# Mutating a minibinder against a Pseudoalteromonas solute-binding protein

The surface covered by this binder consisted of an exposed strand edge, a neighbouring loop and several helices bearing charged side chains. It belongs to a solute-binding protein family 3/N-terminal domain-containing protein from Pseudoalteromonas.

Target sequence: MVDDWPPQTYFDNGKAAGLDIEIAKKVLGSINVCLTYVKLPSSARALEQMDSGQIDMAVMVSYTPQREKYGYFSIPYRHEKMRLFSLLPAQPIENIAQLLDEAKTIGLSIGSFYGEELASLARSPKYQEQLVGISSASRRSDMLAKKRVDFIIDDQITGLYITKTQGHDQIKLWPYVVHDNEVHILLRRTQQNQALMNEINLAITKLKPEIDELVAKYTHN

Starting binder, 63 residues: TIIFKVIVDADDFKGTDEELRAIVNEVLENILGIDGDDYEVEVIVEPDDDDGDNDLIITIIIR

Computed backbone of the complex, before any changes:
């Protein structure tokens, strides 16, 4: 179960790679579990395929009560930070509404959680034309470079990777953290996987320093 | 009434009821943080006439 979300998960020459793949290998390897990798059509489909029994495990999963129906969640293994990117010179802000009140527009992925601050703004009719979903990371970066939106919000690791690989040196990362999200390993509900999840949680706890080192490696440029 | 628009690449979007339902559910859950069962939801799909790309605009209207 590997989504195409570089540099976190992706396939490189037919082999699963990325930060979350390295973490999964380290955790599951410590308890002698071998992994088989399945390429998925999208992150939105991964949870449906787990529910249908087509895959057994997913990584990079944010917890919501609604997602409990898909399987067992591990303890969190790392944080995902949702950040602002813009052509405008980076500066501090107090909140997202500050930008929206200045008539700025923001593009988002629909596959990510942004927290209640953004959710409350998105529910408000006042700002309804200023927040837009854009389904592809490369398309979000391109629309920002073309000034079709003033900002995008992406995961810090993905956003830095996409802007670098597309050669968009003019895009700046702003200091504001929109949302700091915990991500989990998710296992399909089976009796065997309930016991396996207990072993995974112990392994995450034991391996925390090594996991943190891997994350730091990917958050550096 | 809440209105939210999603831009998708038409080459990546088959237009099935299943795909539309998945997009709507993602917006409701991930962006808006609301339970769709509590609302009336309408979906409109239109071509995006910007920049010549084969994009679609999915407009989600929640009442």
């Amino acid at each position: 179960m590997v989504d195409d979300w570089p540099p976190q998960t992706y396939f490189d020459n037919g082999k699963a790679a990325g930060l979350d793949i390295e973490i999964a290998k380290k955790v599951l390897g410590s308890i002698n579990v071998c992994l088989t990798y399945v390429k998925l059509p999208s992150s939105a489909r991964a949870l449906e395929q787990m529910d249908s029994g087509q895959i057994d495990m997913a990584v990079m999963v944010s917890y919501t009560p609604q997602r409990e129906k898909y399987g067992y969640f591990s303890i969190p293994y790392r944080h995902e930070k949702m950040r602002l990117f813009s052509l405008l010179p980076a500066q501090p802000i107090e909140n997202i509404a500050q930008l929206l009140d200045e008539a700025k527009t923001i593009g988002l992925s629909i596959g990510s959680f942004y927290g209640e601050e953004l959710a409350s703004l998105a529910r408000s009719p006042k700002y309804q034309e200023q927040l837009v979903g854009i389904s592809s990371a490369s398309r979000r970066s391109d629309m920002l470079a073309k000034k079709r939106v003033d900002f995008i919000i992406d995961d810090q690791i993905t956003g830095l990777y996409i802007t670098k690989t597309q050669g968009h040196d003019q895009i700046k990362l702003w200091p504001y953290v929109v949302h700091d999200n915990e991500v989990h390993i998710l296992l399909r509900r089976t009796q065997q996987n309930q016991a396996l999840m207990n072993e995974i949680n112990l392994a995450i706890t034991k391996l925390k320093p090594e996991i943190d080192e891997l994350v730091a490696k990917y958050t550096h440029n | 009434t809440i209105i939210f628009k999603v831009i998708v690449d038409a080459d990546d979007f088959k237009g099935t009821d299943e795909e539309l339902r998945a997009i709507v559910n993602e917006v409701l859950e991930n962006i808006l943080g609301i339970d769709g069962d509590d609302y009336e939801v309408e979906v409109i799909v239109e071509p995006d006439d910007d920049d010549g790309d084969n994009d679609l605009i999915i407009t989600i209207i929640i009442r």

The binder's first strand paired with the target's backbone at G133 and S135, while its helix lay across the target's I110. Binder aspartates between positions 48 and 55 faced the target's R139 and R148.

All structures and effects were computed, and none was measured by experiment. Each candidate was made from the working design, the best so far, and compared with it.

## 1. E18F, L32D and D48E

Predicted affinity after E18F, L32D and D48E was sharply reduced, and the candidate was dropped. Binder L32 had rested against the target's A122 and R123, so a charge there may have spoiled a nonpolar contact. Binder E18 had been near the target's E48, and D48 had paired with its R148. The candidate could not be placed reliably, leaving its new contacts unknown.

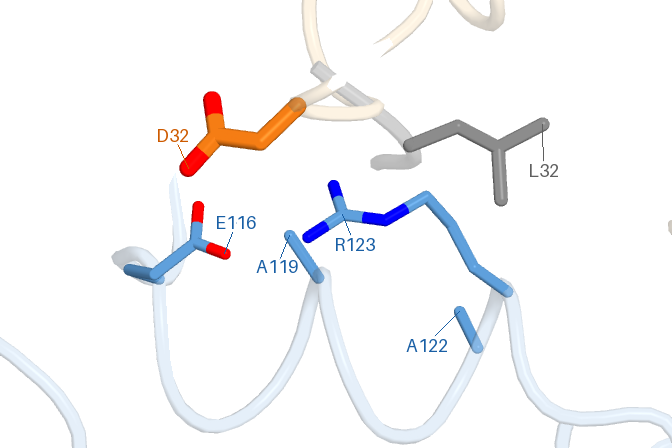
L32D, laid onto the earlier pose near target A119, A122 and R123, with the old side chain gray, the new one orange and target residues blue. Throughout, dashed lines are the polar contacts of just the one model drawn; the text follows the consensus of the predictions, so the two can differ.

## 2. I3R

The I3R mutation was predicted to spare affinity, and the working design stayed. On the binder's first strand, isoleucine had leaned on the target's Q128, which arginine only grazed. That side-chain contact seemed to matter little.

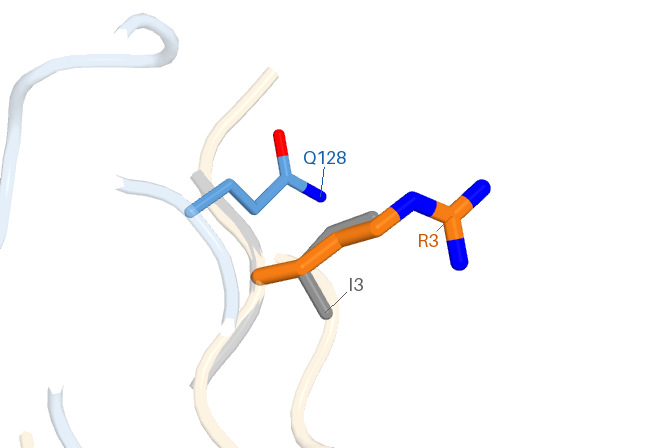
I3R beside target Q128.

## 3. K5R, A22D and D50R

Following K5R, A22D and D50R, the binder was expected to bind more tightly, and this became the working design. Binder R5 kept its backbone hydrogen bond to target G133 and added a salt bridge to E129. On the helix, D22 reached the target's R45, which alanine had hardly touched, though it also neared the like-charged E48. In the loop, R50 gave up a salt bridge to target R148 and lay against it instead. No single mutation could be credited.

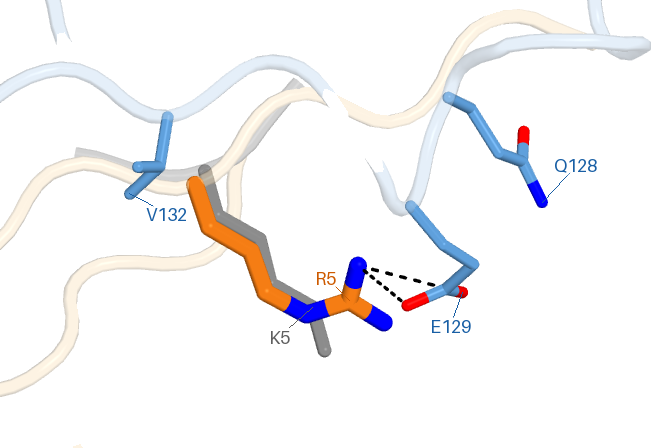
K5R with target Q128, E129 and V132.

## 4. D55N

With D55N, predicted affinity was retained, and the mutation was not kept. On the binder's third strand, a salt bridge to target R139 became a hydrogen bond, and binder D9 also met that arginine. A neutral polar partner apparently sufficed.

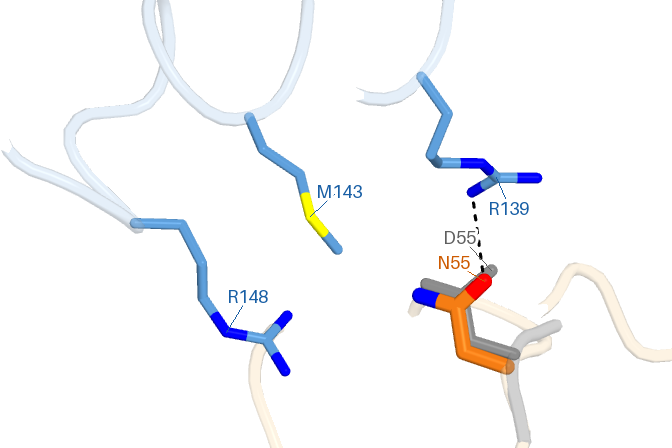
D55N with target R139, M143 and R148.

## 5. G33Q

Modelled affinity after G33Q was essentially unchanged, so glycine stayed. This binder loop residue had only brushed the target's R123, whereas glutamine reached A119. The added contact brought no evident benefit.

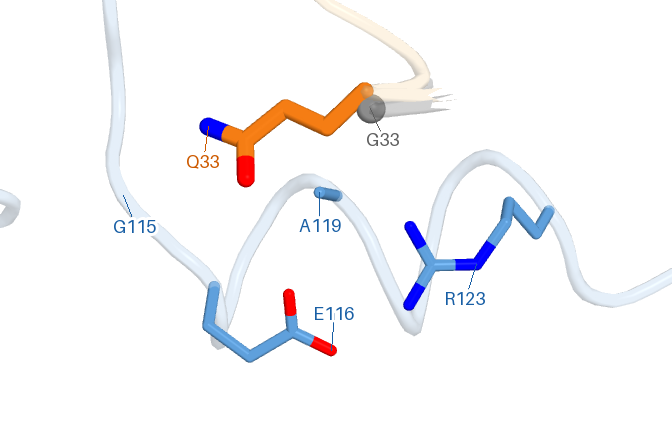
G33Q near target E116, A119 and R123.

## 6. D53F

The D53F mutation boosted predicted affinity and was carried forward. In the binder's loop, aspartate had formed salt bridges with the target's R139 and K146 but sat near its acidic D142. Phenylalanine lay against all of these, as well as M143. The ring probably gained by covering methionine and the nonpolar stems of the charged side chains, while also removing a repulsion.

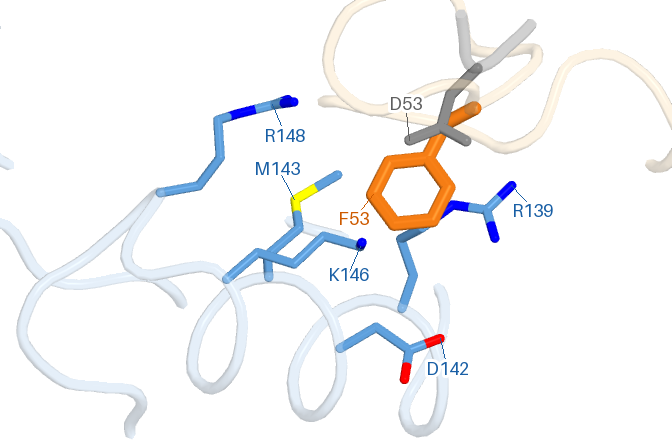
D53F among target R139, D142, M143 and K146.

## 7. D12E

Following D12E, the binder was expected to bind about as tightly as the working design, which stayed in place. Neither acid made lasting contact with the target from this binder loop, consistent with the neutral result.

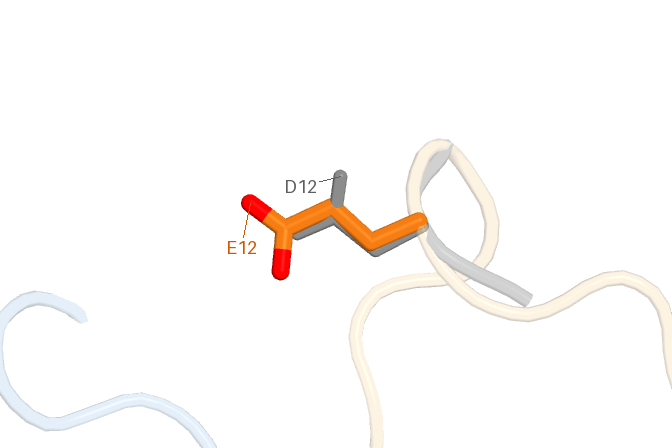
D12E, with no target residue close enough to be drawn.

## 8. I3Q, I7Y and V8L

For I3Q, I7Y and V8L, predicted affinity was diminished, and all three first-strand mutations were discarded. Binder Q3 kept a backbone hydrogen bond to target Q128 but no longer nestled against it. Y7 met the target's V132 and M143 as isoleucine had, with strand pairing intact, and L8, like valine, only skimmed S135. These similar contacts did not explain the loss.

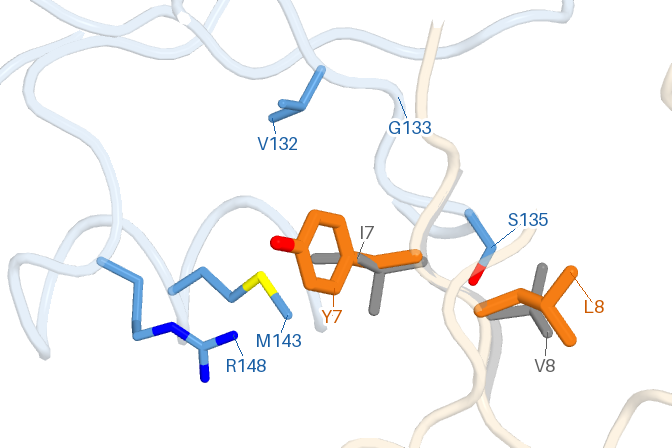
I7Y and V8L near target V132, G133, S135 and M143.

## 9. I23L, I31F and D55P

Computed affinity after I23L, I31F and D55P was greatly reduced, and none was kept. On the binder's helix, L23 nearly lost touch with target I110, while F31 left I110 and reached L118 and A122. Binder P55 lost the salt bridge to target R139, and proline generally suits strands poorly.

The binder's E29 also lost its salt bridge to target R67, and N30 its hydrogen bond to the I110 backbone. The larger ring may have unseated the helix, though its effect was not isolated.

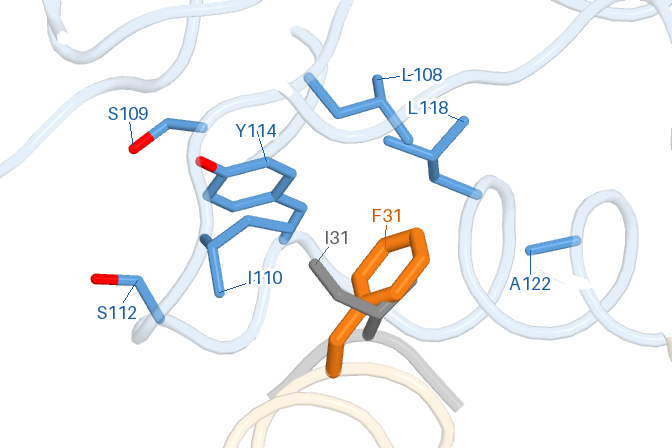
I31F among target L108, I110, Y114, L118 and A122.

## 10. D22S, R50Y and N54D

The D22S, R50Y and N54D mutations compromised predicted affinity and were set aside. Binder S22 traded the salt bridge that aspartate now made with target R45 for a hydrogen bond to S42. Y50 still lay against target R148, while D54 lost a faint contact with R139. Nearby, binder D51 switched its salt bridge from target R148 to K146, and F53 slipped off M143. Either the helix or the loop changes could have been responsible.

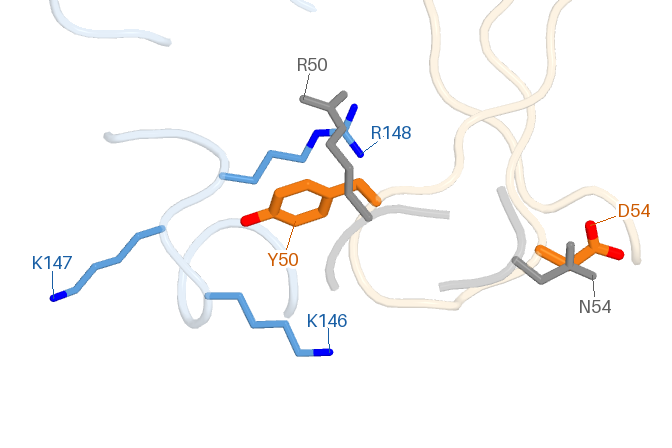
R50Y and N54D near target K146, K147 and R148.

## 11. I3L, E26D and L32Q

Following I3L, E26D and L32Q, the binder was expected to bind less tightly, so the working design stood. Binder L3 and D26 preserved contacts with target Q128 and I110, respectively. Q32 still touched target A122 and hydrogen-bonded to R123 through its backbone, but no longer rested against that arginine. Losing leucine's nonpolar surface was a plausible cause.

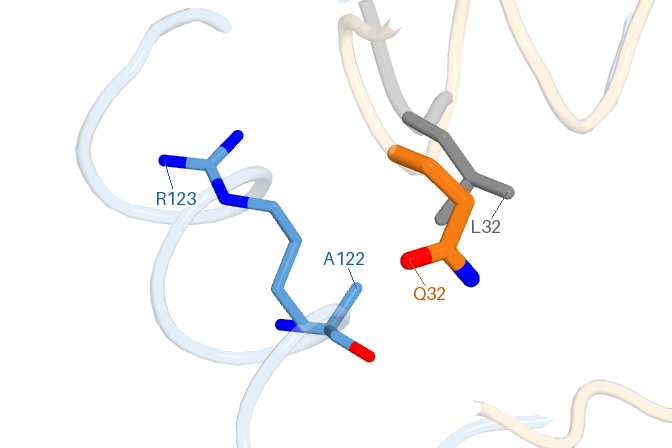
L32Q beside target A122 and R123.

## 12. D55N

With D55N, now alongside F53, modelled affinity was retained, and the mutation was again left out. Asparagine once more replaced the salt bridge to target R139 with a hydrogen bond, suggesting that charge at binder position 55 was dispensable in both backgrounds.

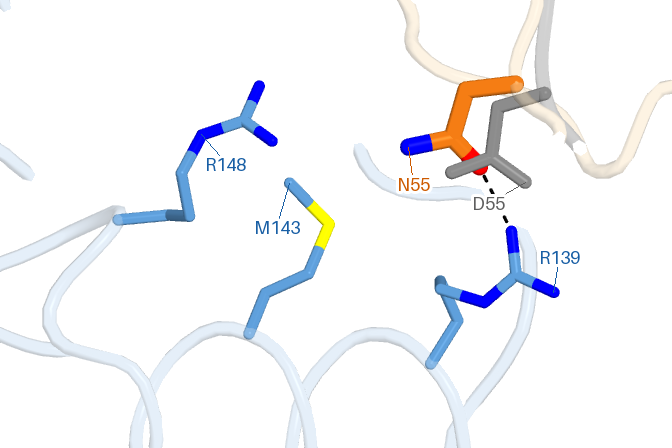
D55N near target R139, M143 and R148.

## 13. R5K, L28F and I58V

Predicted affinity after R5K, L28F and I58V was about the same, and the working design stayed. Binder positions 28 and 58 had no persistent target contact before or after. K5 kept the backbone bond to target G133 but lost the salt bridge to E129, which suggested that this bridge had contributed little to candidate 3's gain.

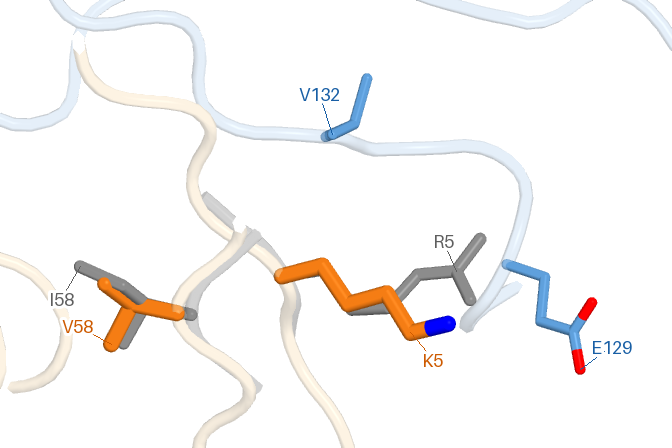
R5K and I58V, with target E129 and V132.

## 14. E29R, I34N and D48K

The E29R, I34N and D48K mutations severely compromised predicted affinity and were discarded. Binder E29 and D48 had formed salt bridges with the target's R67 and R148, respectively. R29 merely grazed target F113, K48 had no stable partner, and N34 lost a marginal contact with R123. Reversing charges opposite these arginines was the likeliest explanation.

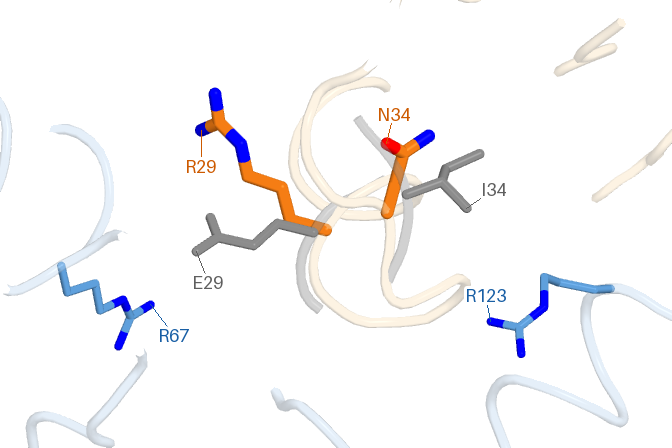
E29R and I34N, with target R67 and R123.

## 15. I23Q, R50G and D51K

Following I23Q, R50G and D51K, the binder was expected to bind less tightly, and the candidate was dropped. Binder Q23 still touched target I110, but put a polar group beside it. G50 lost contact with target R148, and K51 gave up both the salt bridge there and contact with K146. Binder D22 also lost its bridge to target R45. Lysine probably suited this basic patch poorly, although it was never tested alone.

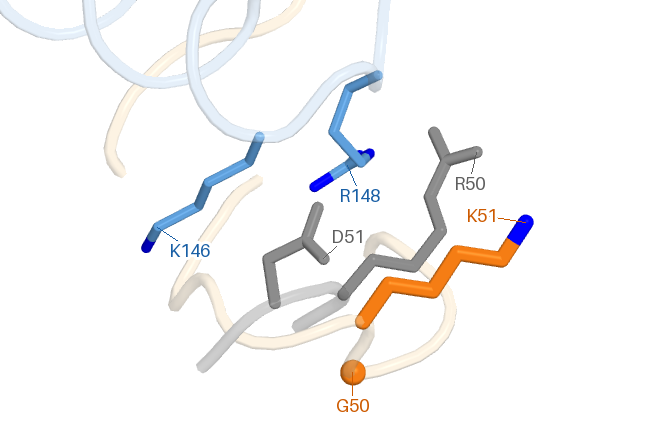
D51K and R50G near target K146 and R148.

## The final design and what the predictions favored

Candidate 6 was the best overall, carrying K5R, A22D, D50R and D53F. Its predicted affinity exceeded that of the start, and its interface was modelled with confidence.

Final sequence: TIIFRVIVDADDFKGTDEELRDIVNEVLENILGIDGDDYEVEVIVEPDDRDGFNDLIITIIIR

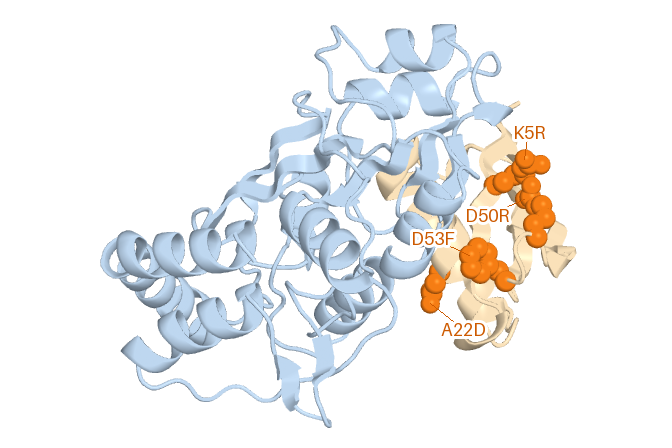
The final complex, with the target pale blue, the binder pale orange and side chains that differ from the start as orange spheres.

The predictions favored keeping the binder's first strand paired with target G133 and S135, with F4, V6 and I7 providing nonpolar contacts. On the helix, they favored aliphatic side chains at 23, 27 and 31 around target I110, N30 bonded to its backbone, and leucine at 32 against A122 and R123. The clearest single gain came from phenylalanine at binder position 53, covering the target's R139, D142, M143 and K146.

Acids were favored at binder positions 22, 29, 48 and 51, facing target R45, R67 and R148, although this evidence came from combined mutations. Charge matching was not universal: position 55 accepted asparagine, and arginine at 50 was part of an improvement.

The mutations to avoid, on the same combined evidence, were basic residues at 29, 48 or 51, polar residues at 23 or 32, a bulky ring at 31 and proline at 55.